# Designing a nanobody against a bacterial YhcH/YjgK/YiaL family protein

A surface that mixes nonpolar side chains, charged groups and exposed backbone poses a chemical problem: a binder must cover the nonpolar parts while giving the polar ones partners to replace the water they lose. The site considered here, on a bacterial YhcH/YjgK/YiaL family protein, is such a surface. All structures and binding outcomes below are computed, not measured.

Target sequence: MIVDTLANRHIYQSLSPRIATALAHLATTDFSQLPVGNYPLDGDNIFVIVNDYQTKPQSTEPFEVHQKYIDVQYVVSGEEEFGYLPLADQTPSKPYFDKHDYAEFDYESNKKNASYIQLKAGMFALFFPGDMHMPGTSDSPVAVRKVVIKVKI

Starting nanobody: EVQLLESGGGEVQPGGSLRLSCAASGFTFSSYQMSWYRQAPGKQREWVSIINKSGYILYAESVKGRFTISRDNAKNTLYLQMSSLRAEDTAVYYCARIEIGRHGSYGPEGFAYWGQGTLVTVKP

Folding the sequences together gives this model.
């Protein structure tokens, strides 16, 4: 798991060409004018999701993981907290579903082992396979515009 | 149940035109982003064009200026008008309904419901 400001993106460009492309795309695109939706950047290898939502209390949200894609999560406006812990032997509450590249883990069973980090406008997070993450939370509802760039491993 | 039925594919000479249609049922068509994708033999499936529920349109660079996406919400139908067709446009064309998941969390198969496809062949 990585968390940083977009201004520091150059530190992470050597991780992979697709991560470099995703971070460069974040730096060169005005997401404030792009409607909510899913936008291809490089076929199924890199695609961009723009979403608007209100944050929710932690107790209502599950942890999640992916196996096929890396998440590049970027806050355009607003702010949120995310929970993080490494995937080990935890039992999923919803088993991995290949079609969605997605599994869920119960908040109550995992909350004590997680770290909680603020993600503010202009910040990004990288979540790799093995990074259990619970995004989109705050104590009070906050309007967030978020970009998630999915990068195929 | 969601159904997407493509039609209008066929064989055409270079420089020719075709109009693809996609009949949608089983969901509120006007509420979803719709897209055209294509897959040439031996290649990965690639997007061609999108149209959001607000009417925002985007094209792949390879088809810009030659293809026109449109939707008729009263008829639950998505269209792709193709002109100035080239040999490289030969592919199976798929209609797709686009979903983004809770926080943009779904992978590519979960982000779309696919039609069966319609074959477009542009002669060399």
């Amino acid at each position: 798991m990585i968390v940083d400001t977009l201004a520091n993106r150059h530190i992470y460009q050597s991780l992979s060409p697709r991560i470099a492309t995703a971070l460069a795309h974040l730096a060169t695109t005005d997401f404030s004018q792009l409607p909510v939706g899913n936008y291809p950047l490089d076929g199924d290898n890199i695609f961009v999701i723009v979403n608007d939502y209100q944050t929710k209390p932690q107790s209502t949200e599950p942890f999640e993981v992916h196996q096929k894609y890396i998440d590049v999560q970027y806050v355009v406006s607003g702010e949120e907290e995310f929970g993080y812990l490494p995937l080990a032997d935890q039992t999923p509450s919803k088993p991995y579903f290949d079609k969605h590249d997605y599994a869920e883990f119960d908040y109550e069973s995992n909350k004590k082992n997680a770290s909680y980090i603020q993600l503010k406008a202009g910040m990004f997070a990288l979540f790799f396979p093995g990074d259990m993450h619970m995004p989109g939370t705050s104590d009070s509802p906050v309007a967030v515009r978020k970009v998630v760039i999915k990068v195929k491993i | 149940e969601v159904q997407l039925l493509e039609s209008g594919g066929g064989e055409v000479q270079p420089g020719g035109s075709l109009r693809l249609s996609c009949a949608a049922s089983g969901f509120t068509f006007s509420s979803y982003q719709m897209s055209w994708y294509r897959q040439a033999p031996g290649k990965q499936r690639e997007w061609v064009s999108i149209i959001n529920k607000s009417g925002y349109i985007l094209y792949a660079e390879s088809v810009k200026g030659r293809f026109t996406i449109s939707r008729d919400n009263a008829k639950n139908t998505l269209y792709l008008q193709m002109s100035s067709l080239r040999a490289e446009d030969t592919a199976v064309y798929y209609c797709a309904r686009i979903e983004i998941g809770r926080h943009g969390s779904y992978g590519p198969e979960g982000f779309a419901y696919w039609g069966q496809g319609t074959l477009v062949t542009v002669k060399p």

Numbering is sequential along each chain and follows no antibody scheme. Every swap is in the nanobody, whose binding loops are CDR1, CDR2 and CDR3. Each design is made from the best design so far and compared with it.

1. I100P/E109F changes two CDR3 residues. Ile100 rests against target Ile49 and Asn51, while Glu109 touches target Lys99 and lies near the like charge of target Asp98. Predicted affinity falls, and no reliable bound structure emerges. Proline may restrict the backbone enough to outweigh any relief from charge repulsion, but the two effects cannot be separated.

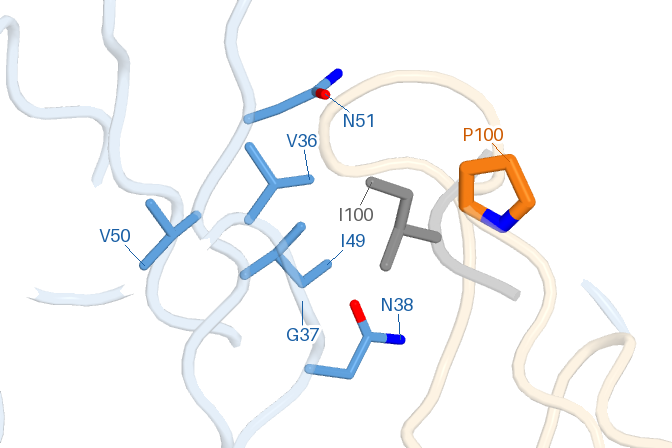
The I100P swap near target Asn38, Ile49 and Asn51, with the old side chain gray, the new one orange and target residues blue. The close-ups each come from a single predicted structure, whose polar contacts are dashed; the text goes by what most predictions agree on, which may be fewer bonds.

2. N52W/Y106E replaces Asn52 in CDR2, which grazes target Pro35, Val36 and Tyr39, and Tyr106 in CDR3, which lies against target His100 and Tyr102. The design comes out far behind in the prediction. Its placement is uncertain, but tryptophan may be too bulky, and glutamate puts a charge where a ring met other rings.

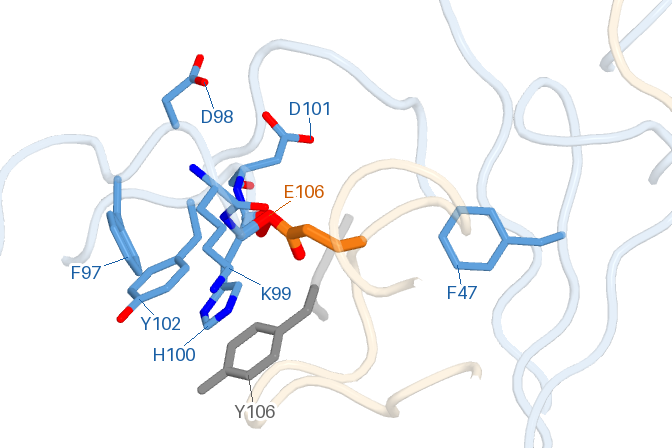
The Y106E swap with target Asp98, His100, Asp101 and Tyr102.

3. Y56R/Y106N exchanges two tyrosines. Tyr56 in CDR2 covers target Leu34, Pro35 and Tyr39, and Tyr106 meets target His100 and Tyr102. The pair is expected to hurt, and the new contacts cannot be assigned with confidence. Flat aromatic faces probably suit these patches better than charged or small polar groups do.

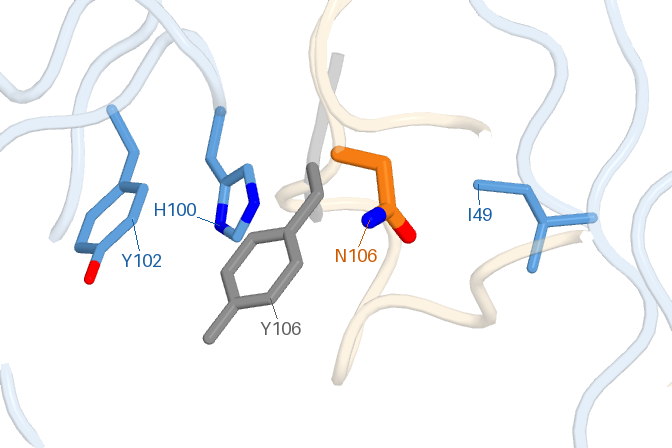
The Y106N swap with target Ile49, His100 and Tyr102.

4. G104Y/G107Y adds rings at two CDR3 glycines. Gly104 lightly touches target Ile49, Asn51, Val148 and Lys150, while Gly107 shares a backbone hydrogen bond with target His100. Predicted affinity falls, with no dependable model of the complex. Glycine allows tight turns and close approach, and the loop may need this at either position or both.

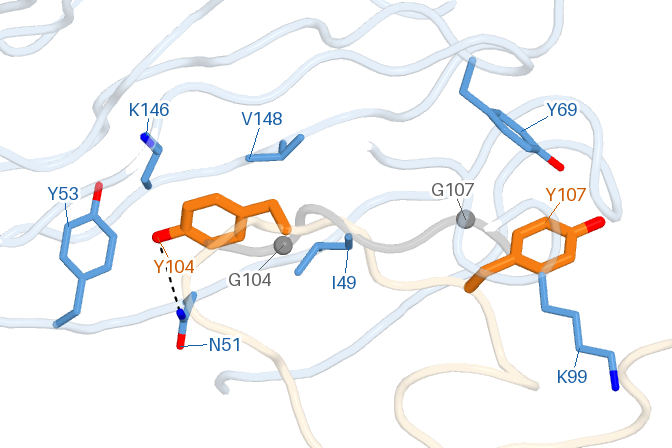
G104Y/G107Y with target Ile49, Asn51, Tyr69, Lys99 and Val148.

5. N52M/G110D alters Asn52, at the edge of target Pro35, Val36 and Tyr39, and CDR3 Gly110, whose backbone bonds to that of target Lys99. These swaps are expected to hurt badly. The binding geometry is unresolved, so crowding by methionine and backbone strain from aspartate remain only possibilities.

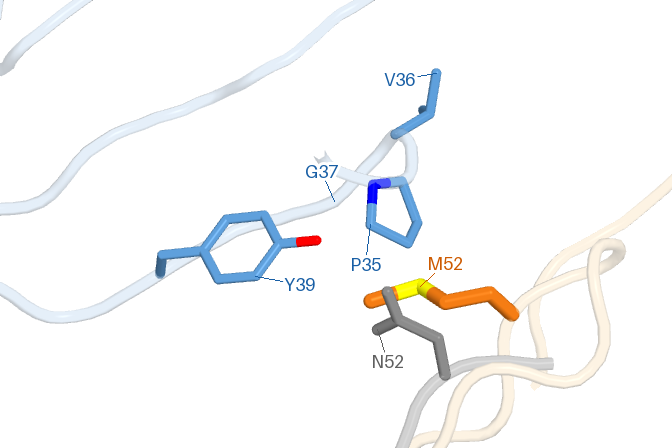
The N52M swap with target Pro35, Val36, Gly37 and Tyr39.

6. I98S/Y106T puts small hydroxyl side chains into CDR3, where Ile98 contacts target Asn38 and Tyr106 contacts target His100 and Tyr102. This design comes out behind in the prediction, leaving the starting nanobody as the best design so far. The new contacts are uncertain, though both replacements offer less surface for packing.

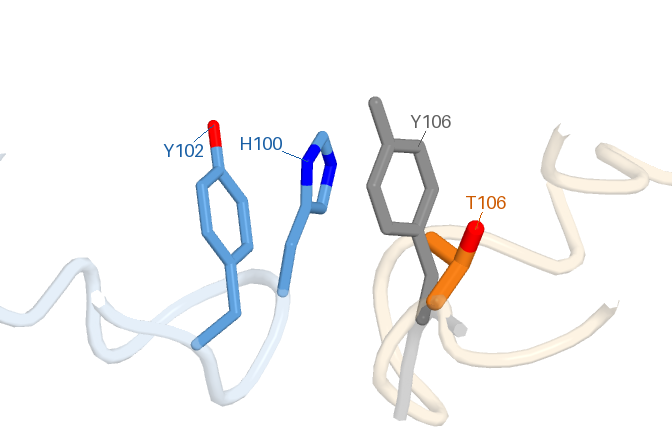
The Y106T swap with target His100 and Tyr102.

7. S54D/G101P changes Ser54 in CDR2, which grazes target Pro35, and Gly101 in CDR3, which has no consistent partner. Predicted affinity rises, and both swaps are carried forward. Asp54 remains peripheral, while the Pro101 backbone forms a hydrogen bond to target Asn51. Binder Arg102 gains contact with target Tyr53 and Lys56 and bonds to the backbone of target Gln54, although binder Ile100, His103 and Phe111 each lose some packing. Proline plausibly holds the loop in a useful shape, but a contribution from Asp54 cannot be excluded.

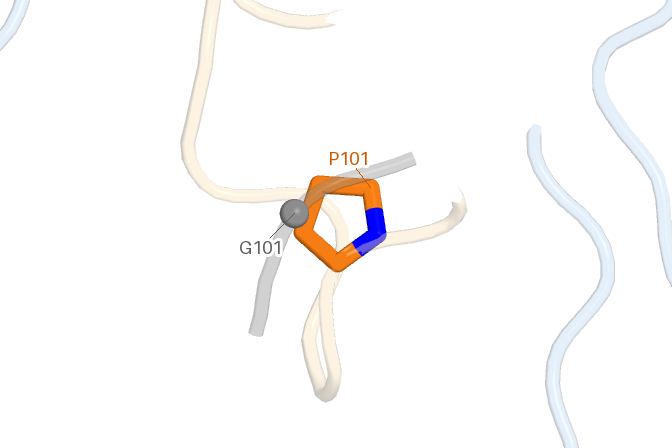
The G101P swap, with no target residue near enough to be drawn.

8. N52F/I100Q replaces Asn52, still in light contact with target Pro35, Val36 and Tyr39, and Ile100, now set against target Val36, Gly37, Asn38 and Asn51. Predicted affinity falls sharply, and the nanobody cannot be placed reliably. The result fits limited room at binder position 52, though losing the compact nonpolar isoleucine may also matter.

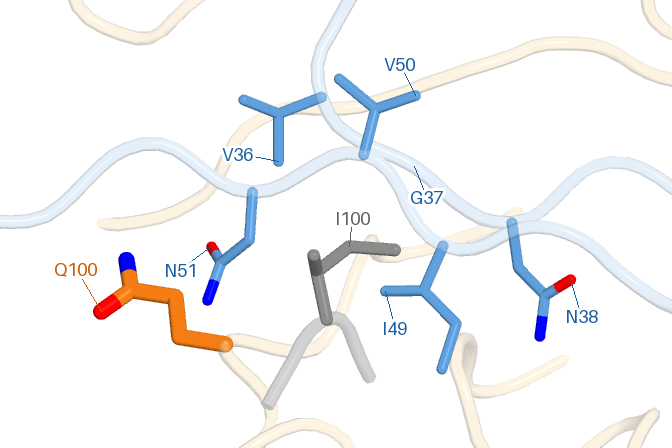
The I100Q swap with target Val36, Gly37, Asn38 and Asn51.

9. Y56M/Y106L trades two rings for nonaromatic, hydrophobic side chains. Tyr56 covers target Leu34, Pro35 and Tyr39, and Tyr106 rests on target His100. In the prediction, the design comes out far behind. The nanobody shifts, Met56 finds no lasting contact, and Leu106 only brushes the target. Binder Ile50 also loses its packing against target Tyr39. Hydrophobicity alone seems unable to replace the shape of one or both rings.

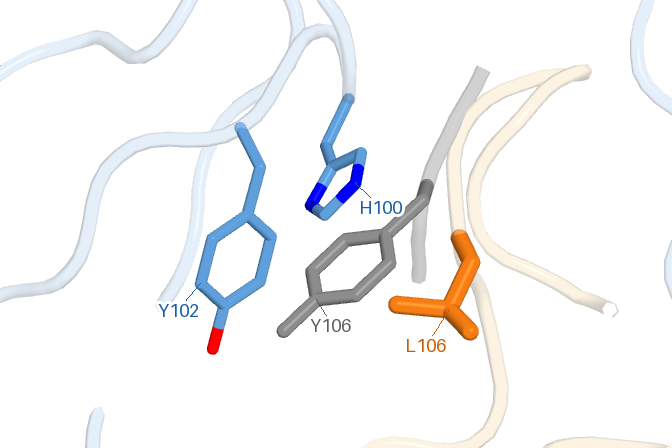
The Y106L swap with target His100 and Tyr102.

10. I100Y/F111V enlarges one CDR3 side chain and shrinks another. Ile100 lies along target Val36, Gly37, Asn38 and Asn51, while Phe111 meets target Phe47. The combination is expected to hurt greatly and gives no trustworthy bound arrangement. Tyrosine may crowd the target's strands, and valine may be too short to replace the contact between rings.

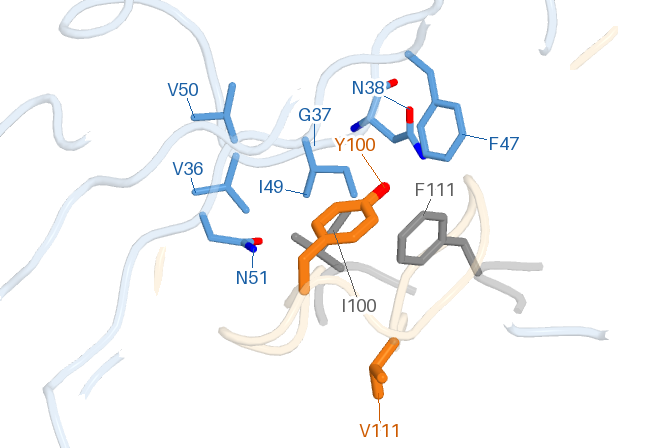
I100Y/F111V with target Val36, Asn38, Phe47 and Asn51.

11. P108A/E109P moves a proline one step along CDR3. Pro108 sits against target Asp44, Phe47 and Tyr69, and Glu109 touches target Lys99. Predicted affinity falls. Pro109 takes over the old proline's partners, while Ala108 contacts target His100 and bonds to its backbone. Elsewhere, binder Ile100 loses packing with target Asn38 and Asn51, as does binder Arg102 with target Tyr53. The patch appears to suit proline, but filling it from the next position may distort the loop.

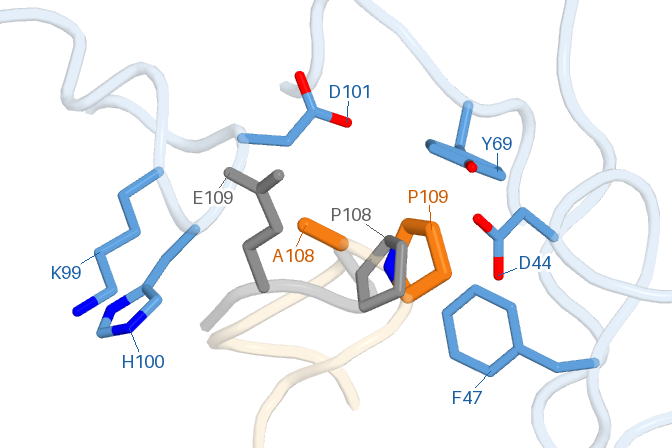
P108A/E109P with target Asp44, Phe47, Tyr69, Lys99 and His100.

12. I50S/G110Q alters Ile50 in CDR2, which leans on target Tyr39, and Gly110, now just touching target Lys99 and His100. The design comes out far behind in the prediction. Both new residues make only faint contact, and the nanobody moves. Its framework residues Tyr37 and Trp47 gain contacts, but its Gln33 and Ile98 lose their hold on target Asn38. Removing nonpolar support from target Tyr39 may contribute to this movement, as may replacing the flexible glycine.

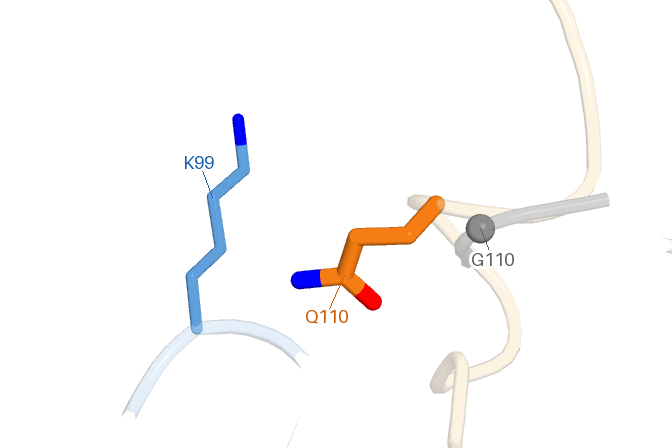
The G110Q swap near target Lys99, with the old binder laid onto the new pose.

13. Y56F/H103Y removes the hydroxyl from Tyr56, which covers target Leu34, Pro35 and Tyr39, and enlarges CDR3 His103, which touches target Pro135. The design comes out ahead in the prediction and becomes the best design so far. Phe56 keeps the same partners, suggesting that the hydroxyl is dispensable. Tyr103 lies against target Tyr53, Pro135 and Gly136 and forms a hydrogen bond to target Glu61, which loses its salt bridge with binder Arg102. The backbone of binder Glu99 also gains a bond to target Asn38. Tyrosine's longer reach is a likely reason for the gain, although neither swap is tested alone.

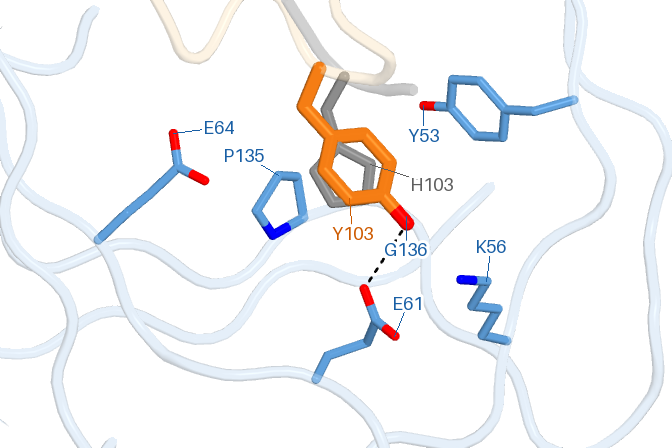
The H103Y swap with target Tyr53, Glu61, Pro135 and Gly136.

14. L58M/S105R replaces Leu58 in CDR2, which grazes target Tyr39, and Ser105 in CDR3, which bonds to target Glu64 and touches target Tyr102. Together the swaps are expected to hurt. Met58 settles against target Tyr39, and Arg105 forms salt bridges with target Glu61 and Glu64, so their own contacts do not explain the result. The cost may lie in shedding water from charged groups, or in the hydrogen bonds lost by binder Tyr103 and Glu99.

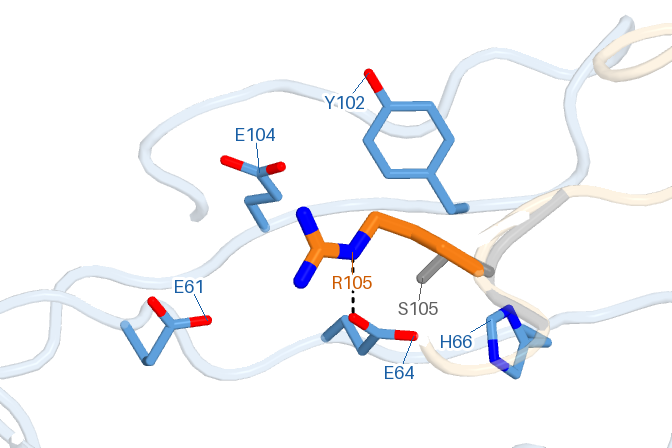
The S105R swap with target Glu61, Glu64, His66 and Tyr102.

15. P101T/S105N changes Pro101, which touches target Ile49 and bonds through its backbone to target Asn51, and Ser105, the partner of target Glu64 and Tyr102. Predicted affinity falls steeply. Thr101 keeps the backbone bond but loses the packing, and Asn105 makes only glancing contacts, without serine's hydrogen bond. Binder Asn52 and Glu99 lose bonds to target Val36 and Asn38, respectively. A looser loop and a poorer polar fit could both contribute.

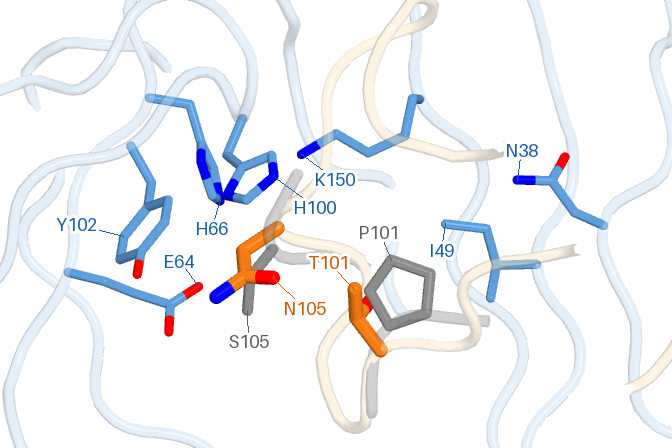
P101T/S105N with target Ile49, Glu64, His66 and Tyr102.

16. F56V/Y106V places valine at two ring positions. Phe56 covers target Leu34, Pro35 and Tyr39, while Tyr106 meets target His100 and Tyr102. This pair comes out far behind in the prediction. Val56 retains only target Pro35, and Val106 only target His100. Binder Arg102 regains its salt bridge with target Glu61, but binder Gln33, Ile50 and Asn52 lose contacts. Valine is probably too short to span either patch.

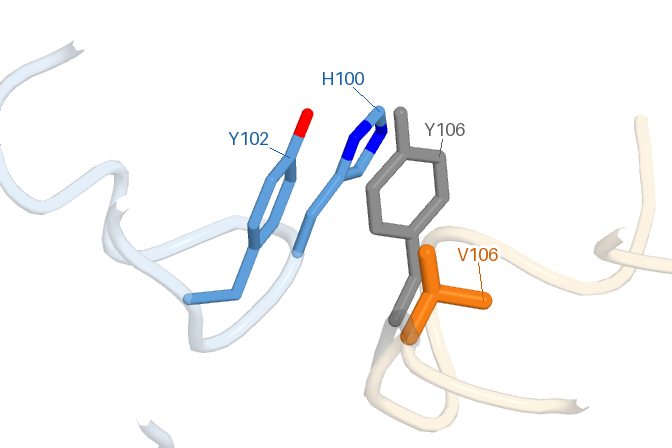
The Y106V swap with target His100 and Tyr102.

The best design overall is design 13, which carries S54D/Y56F/G101P/H103Y. Its interface is modelled with confidence, and its predicted affinity is far above that of the starting nanobody.

Final sequence: EVQLLESGGGEVQPGGSLRLSCAASGFTFSSYQMSWYRQAPGKQREWVSIINKDGFILYAESVKGRFTISRDNAKNTLYLQMSSLRAEDTAVYYCARIEIPRYGSYGPEGFAYWGQGTLVTVKP

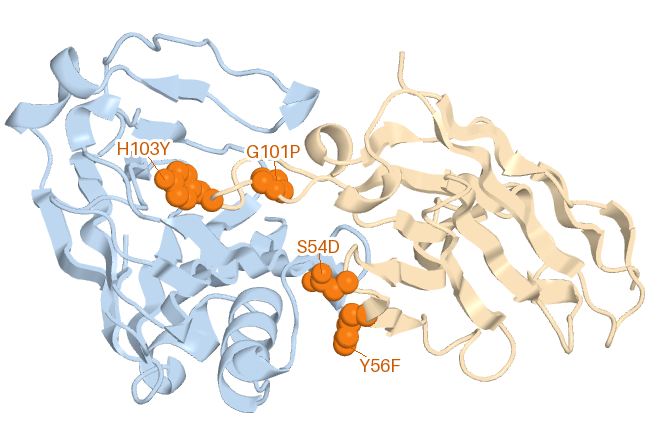
The whole final complex, with the target pale blue, the binder pale orange and the side chains of S54D/Y56F/G101P/H103Y as orange spheres.

Because the swaps come in pairs, the preferences of single positions are inferences. The predictions favor aromatic rings at three binder positions: Phe56 over target Leu34, Pro35 and Tyr39; Tyr103 against target Tyr53 and Pro135, with a bond to target Glu61; and Tyr106 beside target His100 and Tyr102. Binder Ile50, Ile98, Ile100 and Phe111 supply supporting nonpolar contact.

They also favor a CDR3 shaped by prolines at 101 and 108 and glycines at 104, 107 and 110, so that its backbone can bond to the target. Small polar side chains suit binder positions 52 and 105, where asparagine bonds to target Val36 and Tyr39 and serine to target Glu64. The predictions argue against adding bulk at these small residues, replacing the rings with nonaromatic side chains, moving the prolines, or gaining salt bridges at the expense of existing hydrogen bonds.